The target is elongation factor P, a bacterial translation factor that helps ribosomes through runs of proline. The site is a patch of strands and loops toward its C-terminus, and the binder is an 89-residue helical miniprotein. Every structure and outcome here comes from computation rather than experiment.

Target sequence: MISAGEFRNGVTFEQDGQVLQVVEFQHVKPGKGAAFVRTKTKNVITGSVVETSYNPTAKFPQAFIERKEVTYSYEDGGLYHFMDVETYDDIPVSASDVPENFKFCKENDTCKLLSYKGKVFSVEIPNFVELEITATEPGIKGNTATNTLKPATVETGAEIRVPLFINEGDKVRIDTRTGEYMERVN

Starting binder: SSEEEREEAAMAIIYGIKTLAKFGKDNEELLEDFQARLVKKARLLYVLEMDKEDFETEEEYELFLEVLKRLKEEYPDEMEKELKELEAQ

A model of the two together, with the target as the first chain:
């Protein structure tokens, strides 16, 4: 059991048959009236985000999210196929359950399937990946005190923005949570 | 080093600090990884050359100063070497 007064970003709990993840919270103590926790929660199954206020003493069962280590095999016809690293079983996941940042994941990369009560609802990839630049414009001469970014395509087909000194064939480190260039890896 | 190497190093430091600021300084693993990568890529000279104007926010600069302090504590020989090199310029 966890109380709303104990909420932190990323905490998952059960309410009314739903699994909710705290995305944002704010403790509020009005000049008059009872304290409450203004919370944005994401239903981890549906993806819906709602704002709800809780009594700080309200208690909920913590949700236990299962994380299974897998490798990404391939995508075919709107299904993403993963292999369990222990059993080698194929696990198909609908594209609707695959997050946008999965565009940074290569075939044979390790990731984790997130499930609740046997249903996969998302895929967790590493926070950082290293990917080769497959297309970008040549650098622009004369750029000075302002760090100007240009579009670039990485080997997975995803588009990111990179500094002008980055060229095709360069390998770069990317924060998969933001989609942002971190540094050149050479 | 070339001007291009200096720009690249400066941007790597800035983006690393932005990542740390976004996820908080209490993320010890992220902080240690960032510090180790600065050492591995021989970027400590450029760390010593950064100042307040290089960062967008006061929070980012304060976090940079904390990273600088930790580098001096955890990599003292490496930092001393680069400080001597900077002073000889």
């Amino acid at each position: 059991m966890i109380s709303a007064g104990e909420f932190r970003n990323g905490v998952t709990f059960e309410q009314d048959g739903q699994v909710l993840q705290v995305v944002e919270f704010q403790h509020v103590k009005p000049g008059k009236g009872a304290a409450f926790v203004r919370t944005k929660t994401k239903n981890v199954i549906t993806g819906s985000v709602v704002e709800t206020s809780y009594n700080p003493t309200a208690k909920f069962p913590q949700a236990f999210i299962e994380r299974k280590e897998v490798t990404y095999s391939y995508e075919d016809g709107g299904l993403y196929h993963f292999m369990d690293v222990e059993t080698y079983d194929d696990i198909p996941v609908s594209a609707s359950d695959v997050p946008e940042n999965f565009k940074f994941c290569k075939e044979n990369d390790t990731c984790k399937l997130l499930s609740y009560k046997g249903k996969v609802f998302s895929v967790e990839i590493p926070n950082f990946v290293e990917l080769e630049i497959t297309a970008t414009e040549p650098g622009i001469k004369g750029n000075t005190a302002t760090n100007t970014l240009k579009p670039a395509t990485v080997e997975t087909g995803a588009e990111i923005r990179v500094p002008l000194f980055i060229n095709e064939g360069d390998k770069v480190r990317i924060d998969t949570r933001t989609g942002e260039y971190m540094e050149r890896v050479n | 080093s070339s001007e291009e190497e200096r720009e690249e190093a400066a941007m790597a430091i800035i983006y690393g600090i932005k990542t740390l600021a976004k996820f908080g300084k209490d993320n010890e693993e992220l902080l240690e990884d960032f510090q180790a990568r600065l050492v591995k890529k021989a970027r400590l000279l450029y760390v010593l050359e950064m100042d307040k104007e290089d960062f967008e926010t006061e929070e980012e600069y304060e976090l940079f100063l904390e990273v600088l302090k930790r580098l001096k504590e955890e990599y003292p020989d490496e930092m001393e070497k680069e400080l001597k090199e900077l002073e000889a310029q």

In the starting model, binder helix 1 lies along target Pro163, Phe165, Tyr181, Met182 and Phe128, while helices 2 and 3 bring charged side chains toward target Arg173 and Glu183. Each candidate mutates the incumbent, the best binder so far, and is compared with it.

Problem 1. How do E4R and M11F in helix 1 fare alongside L30A and K41A in helix 2?

Solution. The candidate underperforms in silico and has no reliable pose. In the incumbent, Glu4 and Met11 rest on target Phe165, Met11 also meets target Pro163, Leu30 covers target Phe128, and Lys41 hydrogen-bonds to the backbone of target Arg184. The alanines probably give up useful contacts, but no single mutation can be blamed.

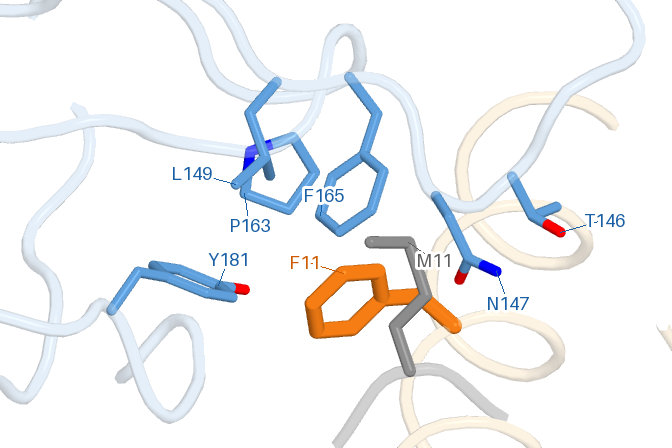
M11F near target Pro163, Phe165 and Tyr181, with the old side chain gray, the new one orange and target residues blue. The close-ups each come from a single predicted structure, whose polar contacts are dashed; some don't hold up in repeat predictions, and the text doesn't count them.

Problem 2. What does K41Y do alone in helix 2?

Solution. Predicted affinity decreases, and the binder's placement becomes uncertain. Lysine's flexible, positively charged side chain suits the backbone of target Arg184, and a rigid, neutral ring may be unable to make the same hydrogen bond.

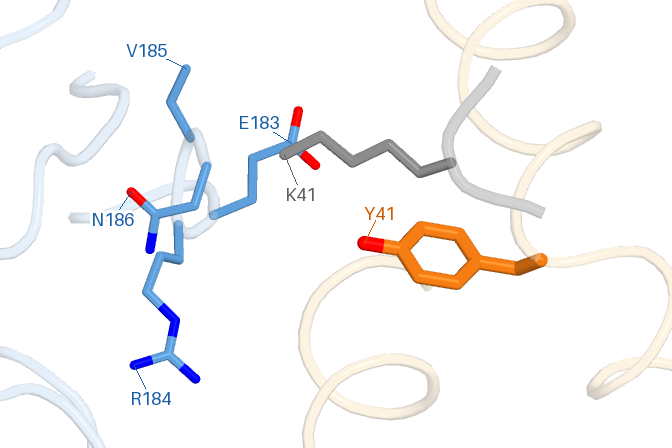
K41Y, overlaid on the earlier pose, near target Glu183 and Arg184.

Problem 3. What follows from E7K in helix 1 with K41Q in helix 2?

Solution. Predicted affinity decreases sharply, leaving no dependable pose. Binder Glu7 has no stable contact at this stage. Glutamine can donate a hydrogen bond but lacks Lys41's reach and charge, which may matter at target Arg184, although E7K could also contribute.

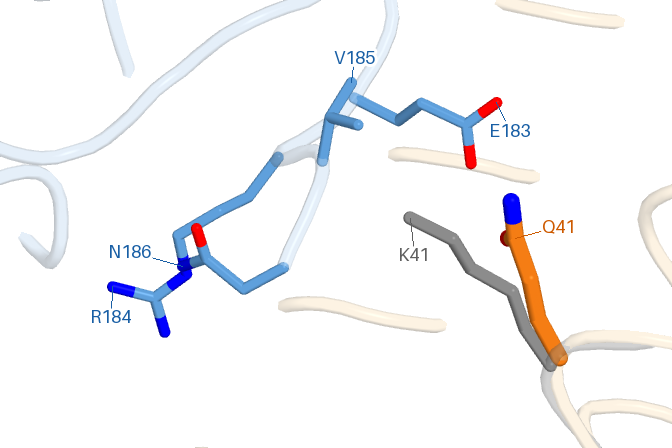
K41Q, overlaid on the earlier pose, beside target Glu183 and Arg184.

Problem 4. How does helix 1 respond to E8R and Y15E?

Solution. This candidate underperforms heavily in silico and cannot be placed with confidence. Binder Glu8 lies against target Phe165 and forms a salt bridge with target Arg184, which arginine would likely repel. Y15E also removes a ring that rests on target Tyr181 and Met182.

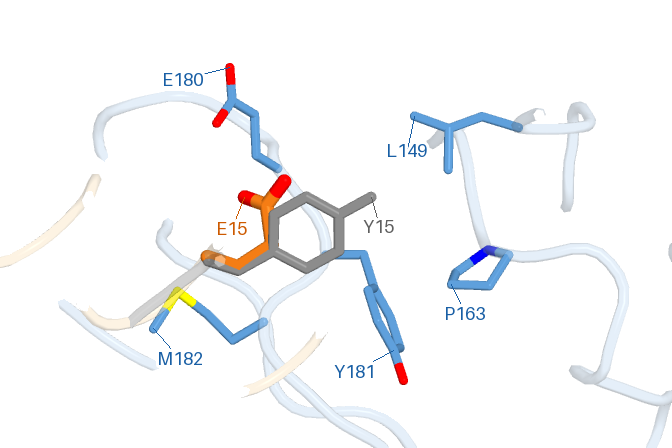
Y15E, overlaid on the earlier pose, near target Glu180, Tyr181 and Met182.

Problem 5. What is the effect of E8K by itself in helix 1?

Solution. A large decrease in predicted affinity follows, with no trustworthy pose. This isolates binder position 8: reversing its charge is enough to do the damage, presumably because attraction to target Arg184 becomes repulsion.

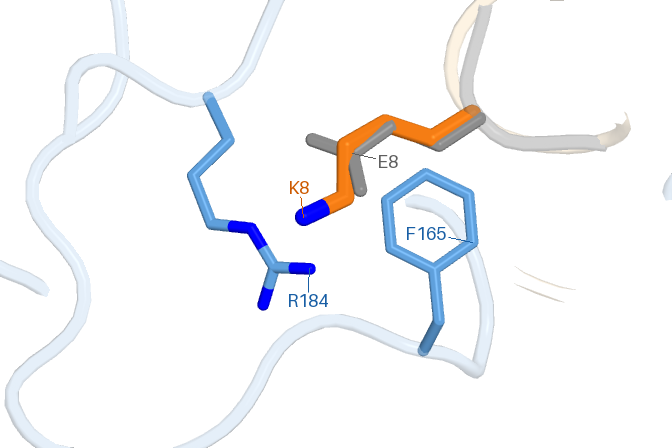
E8K, overlaid on the earlier pose, beside target Phe165 and Arg184.

Problem 6. Where does R37F in helix 2 leave the binder?

Solution. It underperforms by a wide margin in silico, and its pose is unresolved. Binder Arg37 lies against target Arg173, an apparently awkward meeting of like charges, but it also forms a salt bridge with target Glu183. Phenylalanine removes both charge interactions, and the result suggests that the bridge outweighs the repulsion.

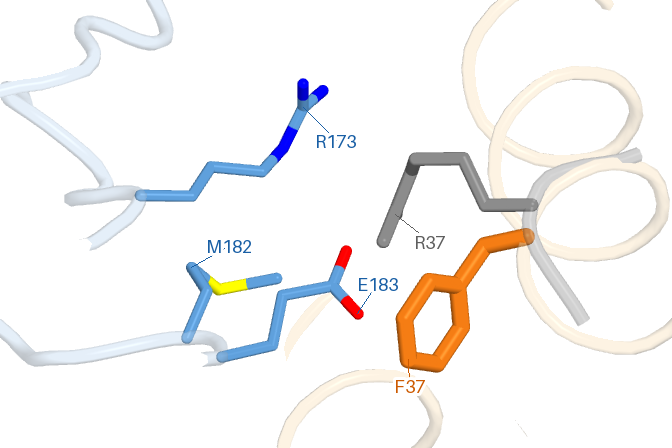
R37F, overlaid on the earlier pose, near target Arg173 and Glu183.

Problem 7. What happens with Y15Q in helix 1 and N27E in the following loop?

Solution. Predicted affinity increases greatly, and both mutations enter the incumbent. Where Tyr15 only packed, Gln15 hydrogen-bonds to target Glu180 and the backbone of Tyr181 while still touching Met182. An amide can both donate and accept hydrogen bonds, which suits an exposed strand. Binder Met11 gains target Tyr181, and binder Thr19 loses target Met182. Position 27 has no stable contact before or after, so Gln15 is the likelier cause, though it is not tested alone.

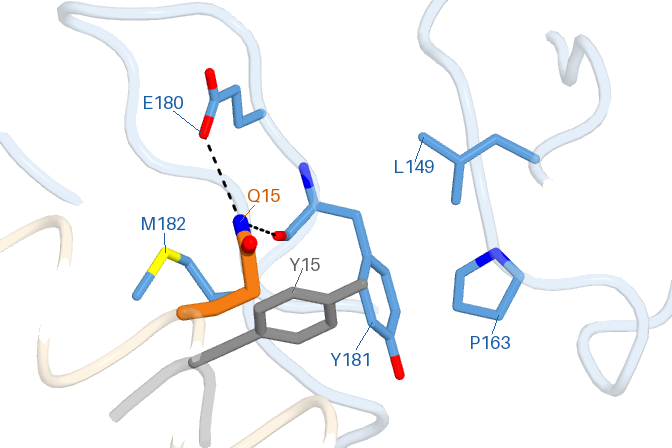
Y15Q beside target Glu180, Tyr181 and Met182.

Problem 8. What comes of S1D at the N-terminus, E8F and T19Y in helix 1, and R37Q in helix 2?

Solution. In silico the candidate underperforms severely, with no settled pose. Ser1 has no stable contact to lose, but Glu8 and Arg37 surrender the charges that pair with target Arg184 and Glu183. Tyrosine may also be too bulky to replace Thr19, which touches target Phe128 and hydrogen-bonds to Asp175.

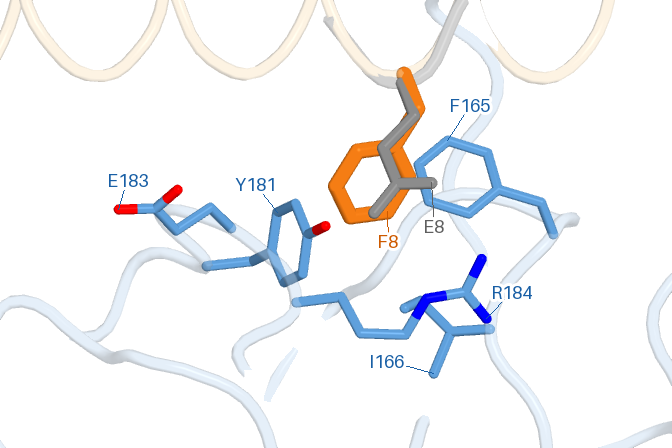
E8F, overlaid on the earlier pose, near target Phe165 and Arg184.

Problem 9. How do F23L in helix 1 and R43K in helix 3 compare with the incumbent?

Solution. Predicted affinity decreases steeply. Yet Leu23 still meets target Arg177 and Thr178, and Lys43 keeps the salt bridge to target Glu183. Elsewhere, binder Glu4 leaves target Phe165, binder Thr19 shifts from target Phe128 to Met182, and binder Lys41 gains target Glu183. These small rearrangements do not readily explain so large a loss.

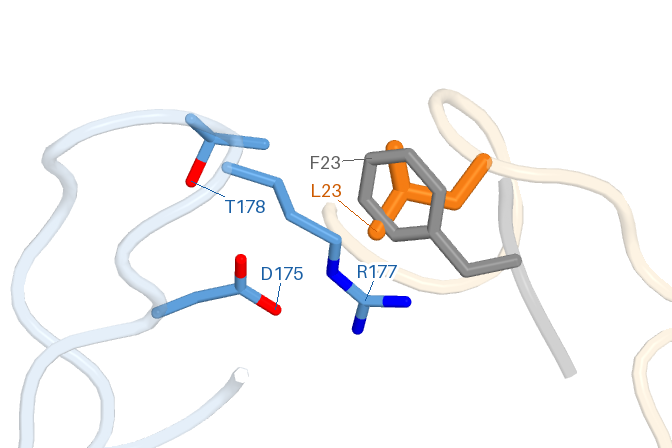
F23L near target Asp175, Arg177 and Thr178.

Problem 10. What do E8R, A12V, K22E and F23Y do together in helix 1?

Solution. They underperform badly in silico and yield no credible pose. E8R and K22E turn salt bridges with target Arg184 and Glu180 into likely repulsions. Any effect of enlarging Ala12, which grazes target Met182 and Glu183, or of adding a hydroxyl to Phe23 near target Arg177, cannot be separated out.

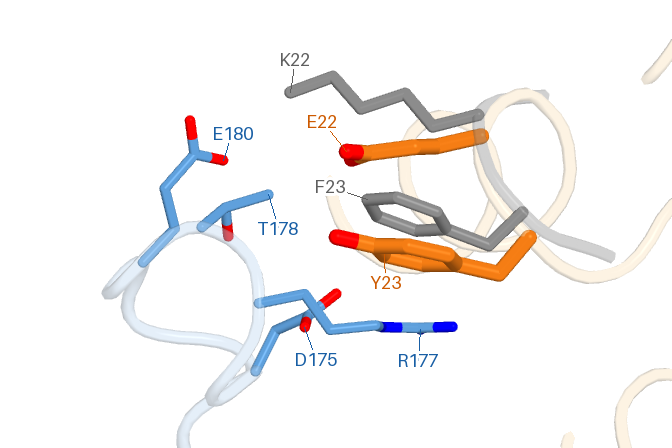
F23Y and K22E, overlaid on the earlier pose, near target Arg177, Thr178 and Glu180.

Problem 11. What results from A12I in helix 1 and D33W in helix 2?

Solution. There is a large decrease in predicted affinity. Ile12, like alanine, only brushes target Met182 and Glu183. Trp33 gives up aspartate's salt bridge to target Arg173 and finds no lasting replacement. Binder Thr19 and Leu30 lose target Phe128, and binder Arg43 loses target Glu183. A new bridge from binder Glu4 to target Arg184 apparently cannot compensate.

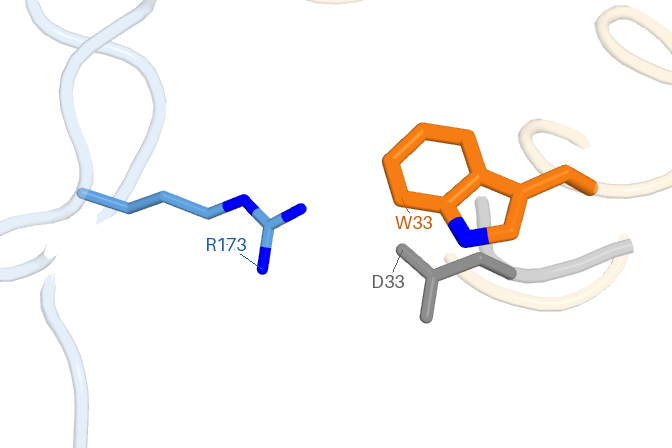
D33W beside target Arg173.

Problem 12. How do E7L, E8D and Q15H in helix 1 fare with D33Q in helix 2?

Solution. The combination strongly underperforms in silico, and its placement is unreliable. Asp8 keeps its charge but may be too short for target Arg184. His15 may not reproduce glutamine's hydrogen bonds, and Gln33 cannot form a salt bridge with target Arg173. Leucine replaces Glu7, which in this incumbent touches target Thr146 and Phe165. Any of these could contribute.

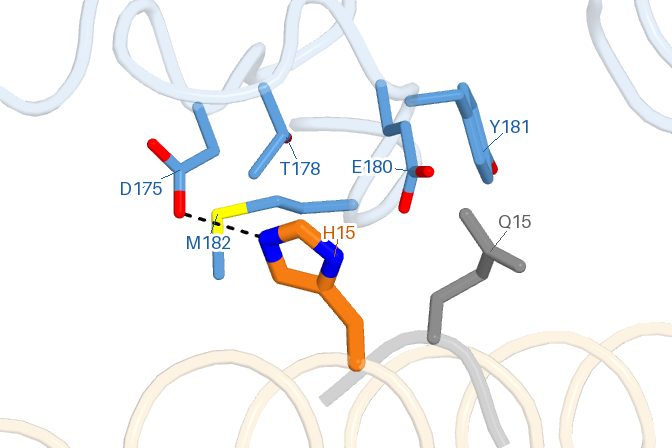
Q15H near target Glu180, Tyr181 and Met182.

Problem 13. What is the outcome of E7Y with E8V in helix 1?

Solution. Predicted affinity decreases markedly, and no clear pose emerges. Both glutamates touch target Phe165, so hydrophobic replacements might seem suitable. However, valine forfeits the bridge to target Arg184, and tyrosine may crowd the loop around target Thr146.

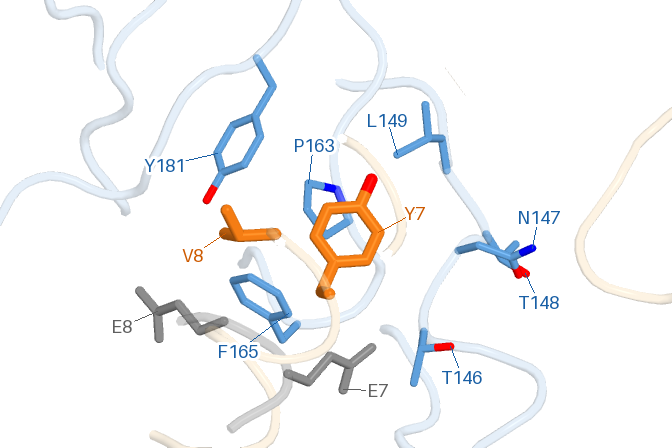
E7Y and E8V near target Thr146, Pro163 and Phe165.

Problem 14. What does E7A do alone in helix 1?

Solution. It outperforms the incumbent in silico and takes its place. Glu7 lay against target Thr146 and Phe165, whereas Ala7 meets target Thr144. Binder Met11 now reaches target Thr146, and binder Glu27 forms a salt bridge with target Arg177. A small, helix-favoring residue plausibly lets the target loop settle closer.

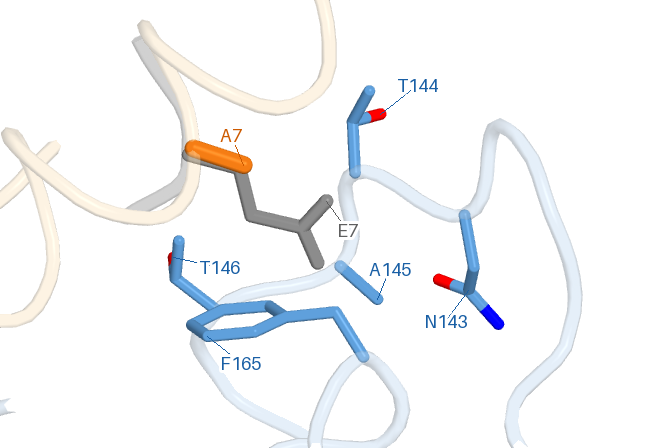
E7A near target Thr144, Thr146 and Phe165.

Problem 15. What follows from E3A and E4F in helix 1 with D26S and E27L in the next loop?

Solution. The candidate greatly underperforms in silico, with its pose in doubt. Glu3, Glu4 and Asp26 only skim target Thr144, Gly142 and Asn9, respectively, while Glu27 pairs with target Arg177. Losing that bridge, or so much negative charge facing an arginine-rich site, may be responsible.

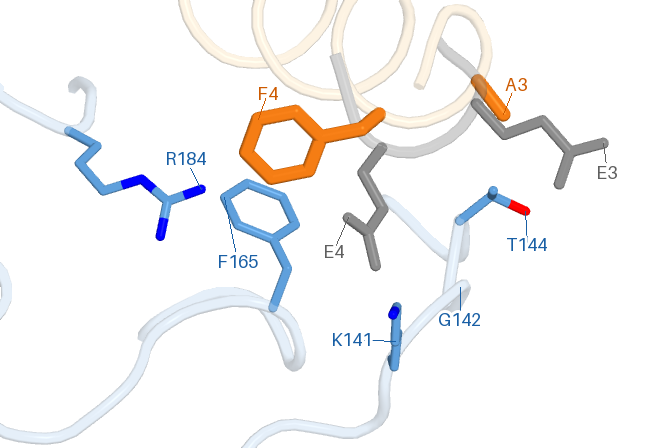
E4F and E3A, overlaid on the earlier pose, near target Gly142, Thr144 and Phe165.

Problem 16. How do A7Q in helix 1, E27A in the loop, and D77E and E82Q in helix 5 perform?

Solution. Predicted affinity decreases substantially, and the binder has no convincing placement. The helix 5 positions have no stable target contacts. More likely causes are the bulk that Gln7 restores beside target Thr144 and the loss of Glu27's bridge to target Arg177.

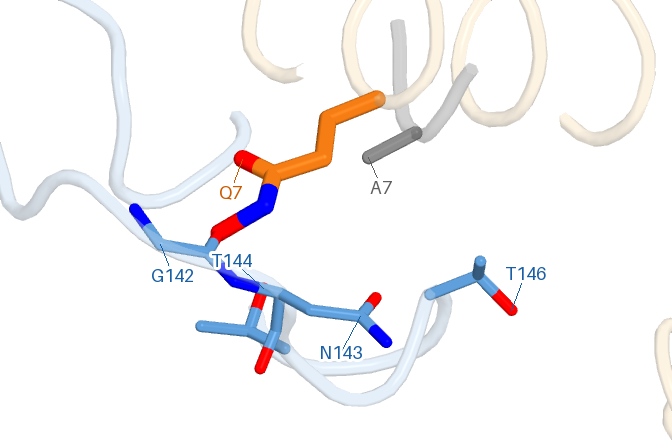
A7Q near target Asn143, Thr144 and Thr146.

Problem 17. What comes of M11F and K22R in helix 1, L30E in helix 2 and E60Q in helix 4?

Solution. Predicted affinity increases, and all four mutations are kept. Phe11 retains methionine's contacts with target Thr146, Pro163 and Tyr181 and adds Leu149, apparently filling this largely nonpolar patch better. Glu30 still rests on target Phe128 and takes over the bridge to Arg177 from binder Glu27. Binder Thr19 regains its hydrogen bond to target Asp175. Arg22 loses lysine's bridge to target Glu180 and only grazes Thr178, while position 60 remains without stable contact. No mutation is isolated, but M11F also appeared in candidate 1, so an unfavorable group need not condemn each member.

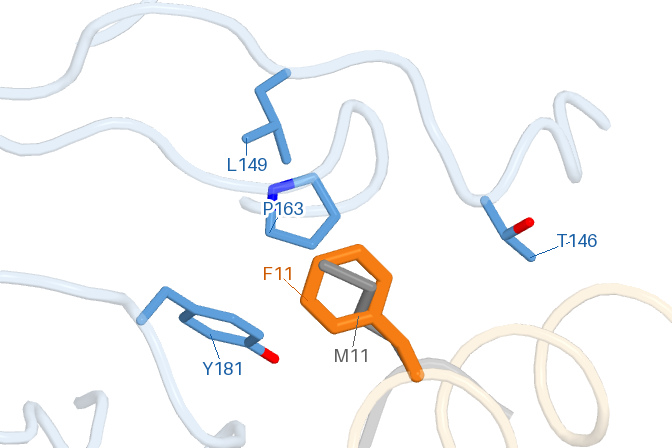
M11F among target Thr146, Leu149, Pro163 and Tyr181.

Candidate 17 is the best overall, carrying E7A, M11F, Y15Q, K22R, N27E, L30E and E60Q. It far outperforms the starting binder in silico, and its interface is predicted with confidence.

Final binder: SSEEERAEAAFAIIQGIKTLARFGKDEEEELEDFQARLVKKARLLYVLEMDKEDFETEEQYELFLEVLKRLKEEYPDEMEKELKELEAQ

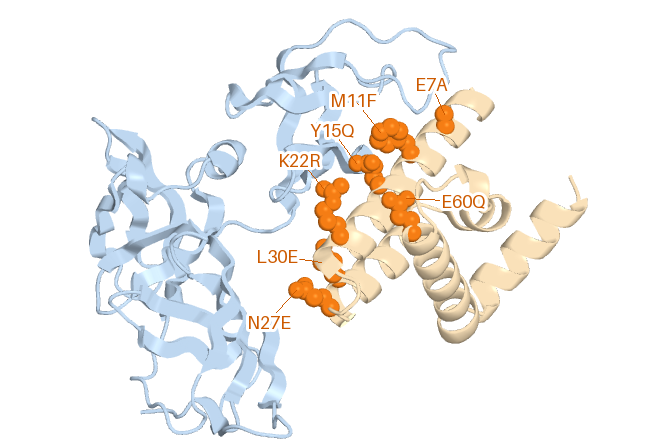
The final complex, with the target pale blue, the binder pale orange and side chains that differ from the start as orange spheres.

For this target, the predictions favor a compact nonpolar contact supported by matched charges. On binder helix 1, they favor a small residue at 7, glutamate at 8 for target Arg184, and a hydrophobic side chain such as phenylalanine at 11 for target Leu149, Pro163 and Tyr181. Farther along, the best model has glutamine at 15 bonding to target Glu180 and Tyr181, threonine at 19 for target Asp175, and phenylalanine at 23 against target Arg177.

Beyond that helix, they favor acids at binder position 27 or 30 for target Arg177 and at 33 for target Arg173. Binder Arg37, Lys41 and Arg43 supply positive charge around target Glu183, with Lys41 also reaching the Arg184 backbone.

The clearest things to avoid, each predicted from a single mutation, are a positive charge at binder position 8 and aromatic replacements at 37 or 41. Combined mutations also caution against bulk at 7, loss of the acid at 33, and assuming that conservative swaps at 23 and 43 are harmless.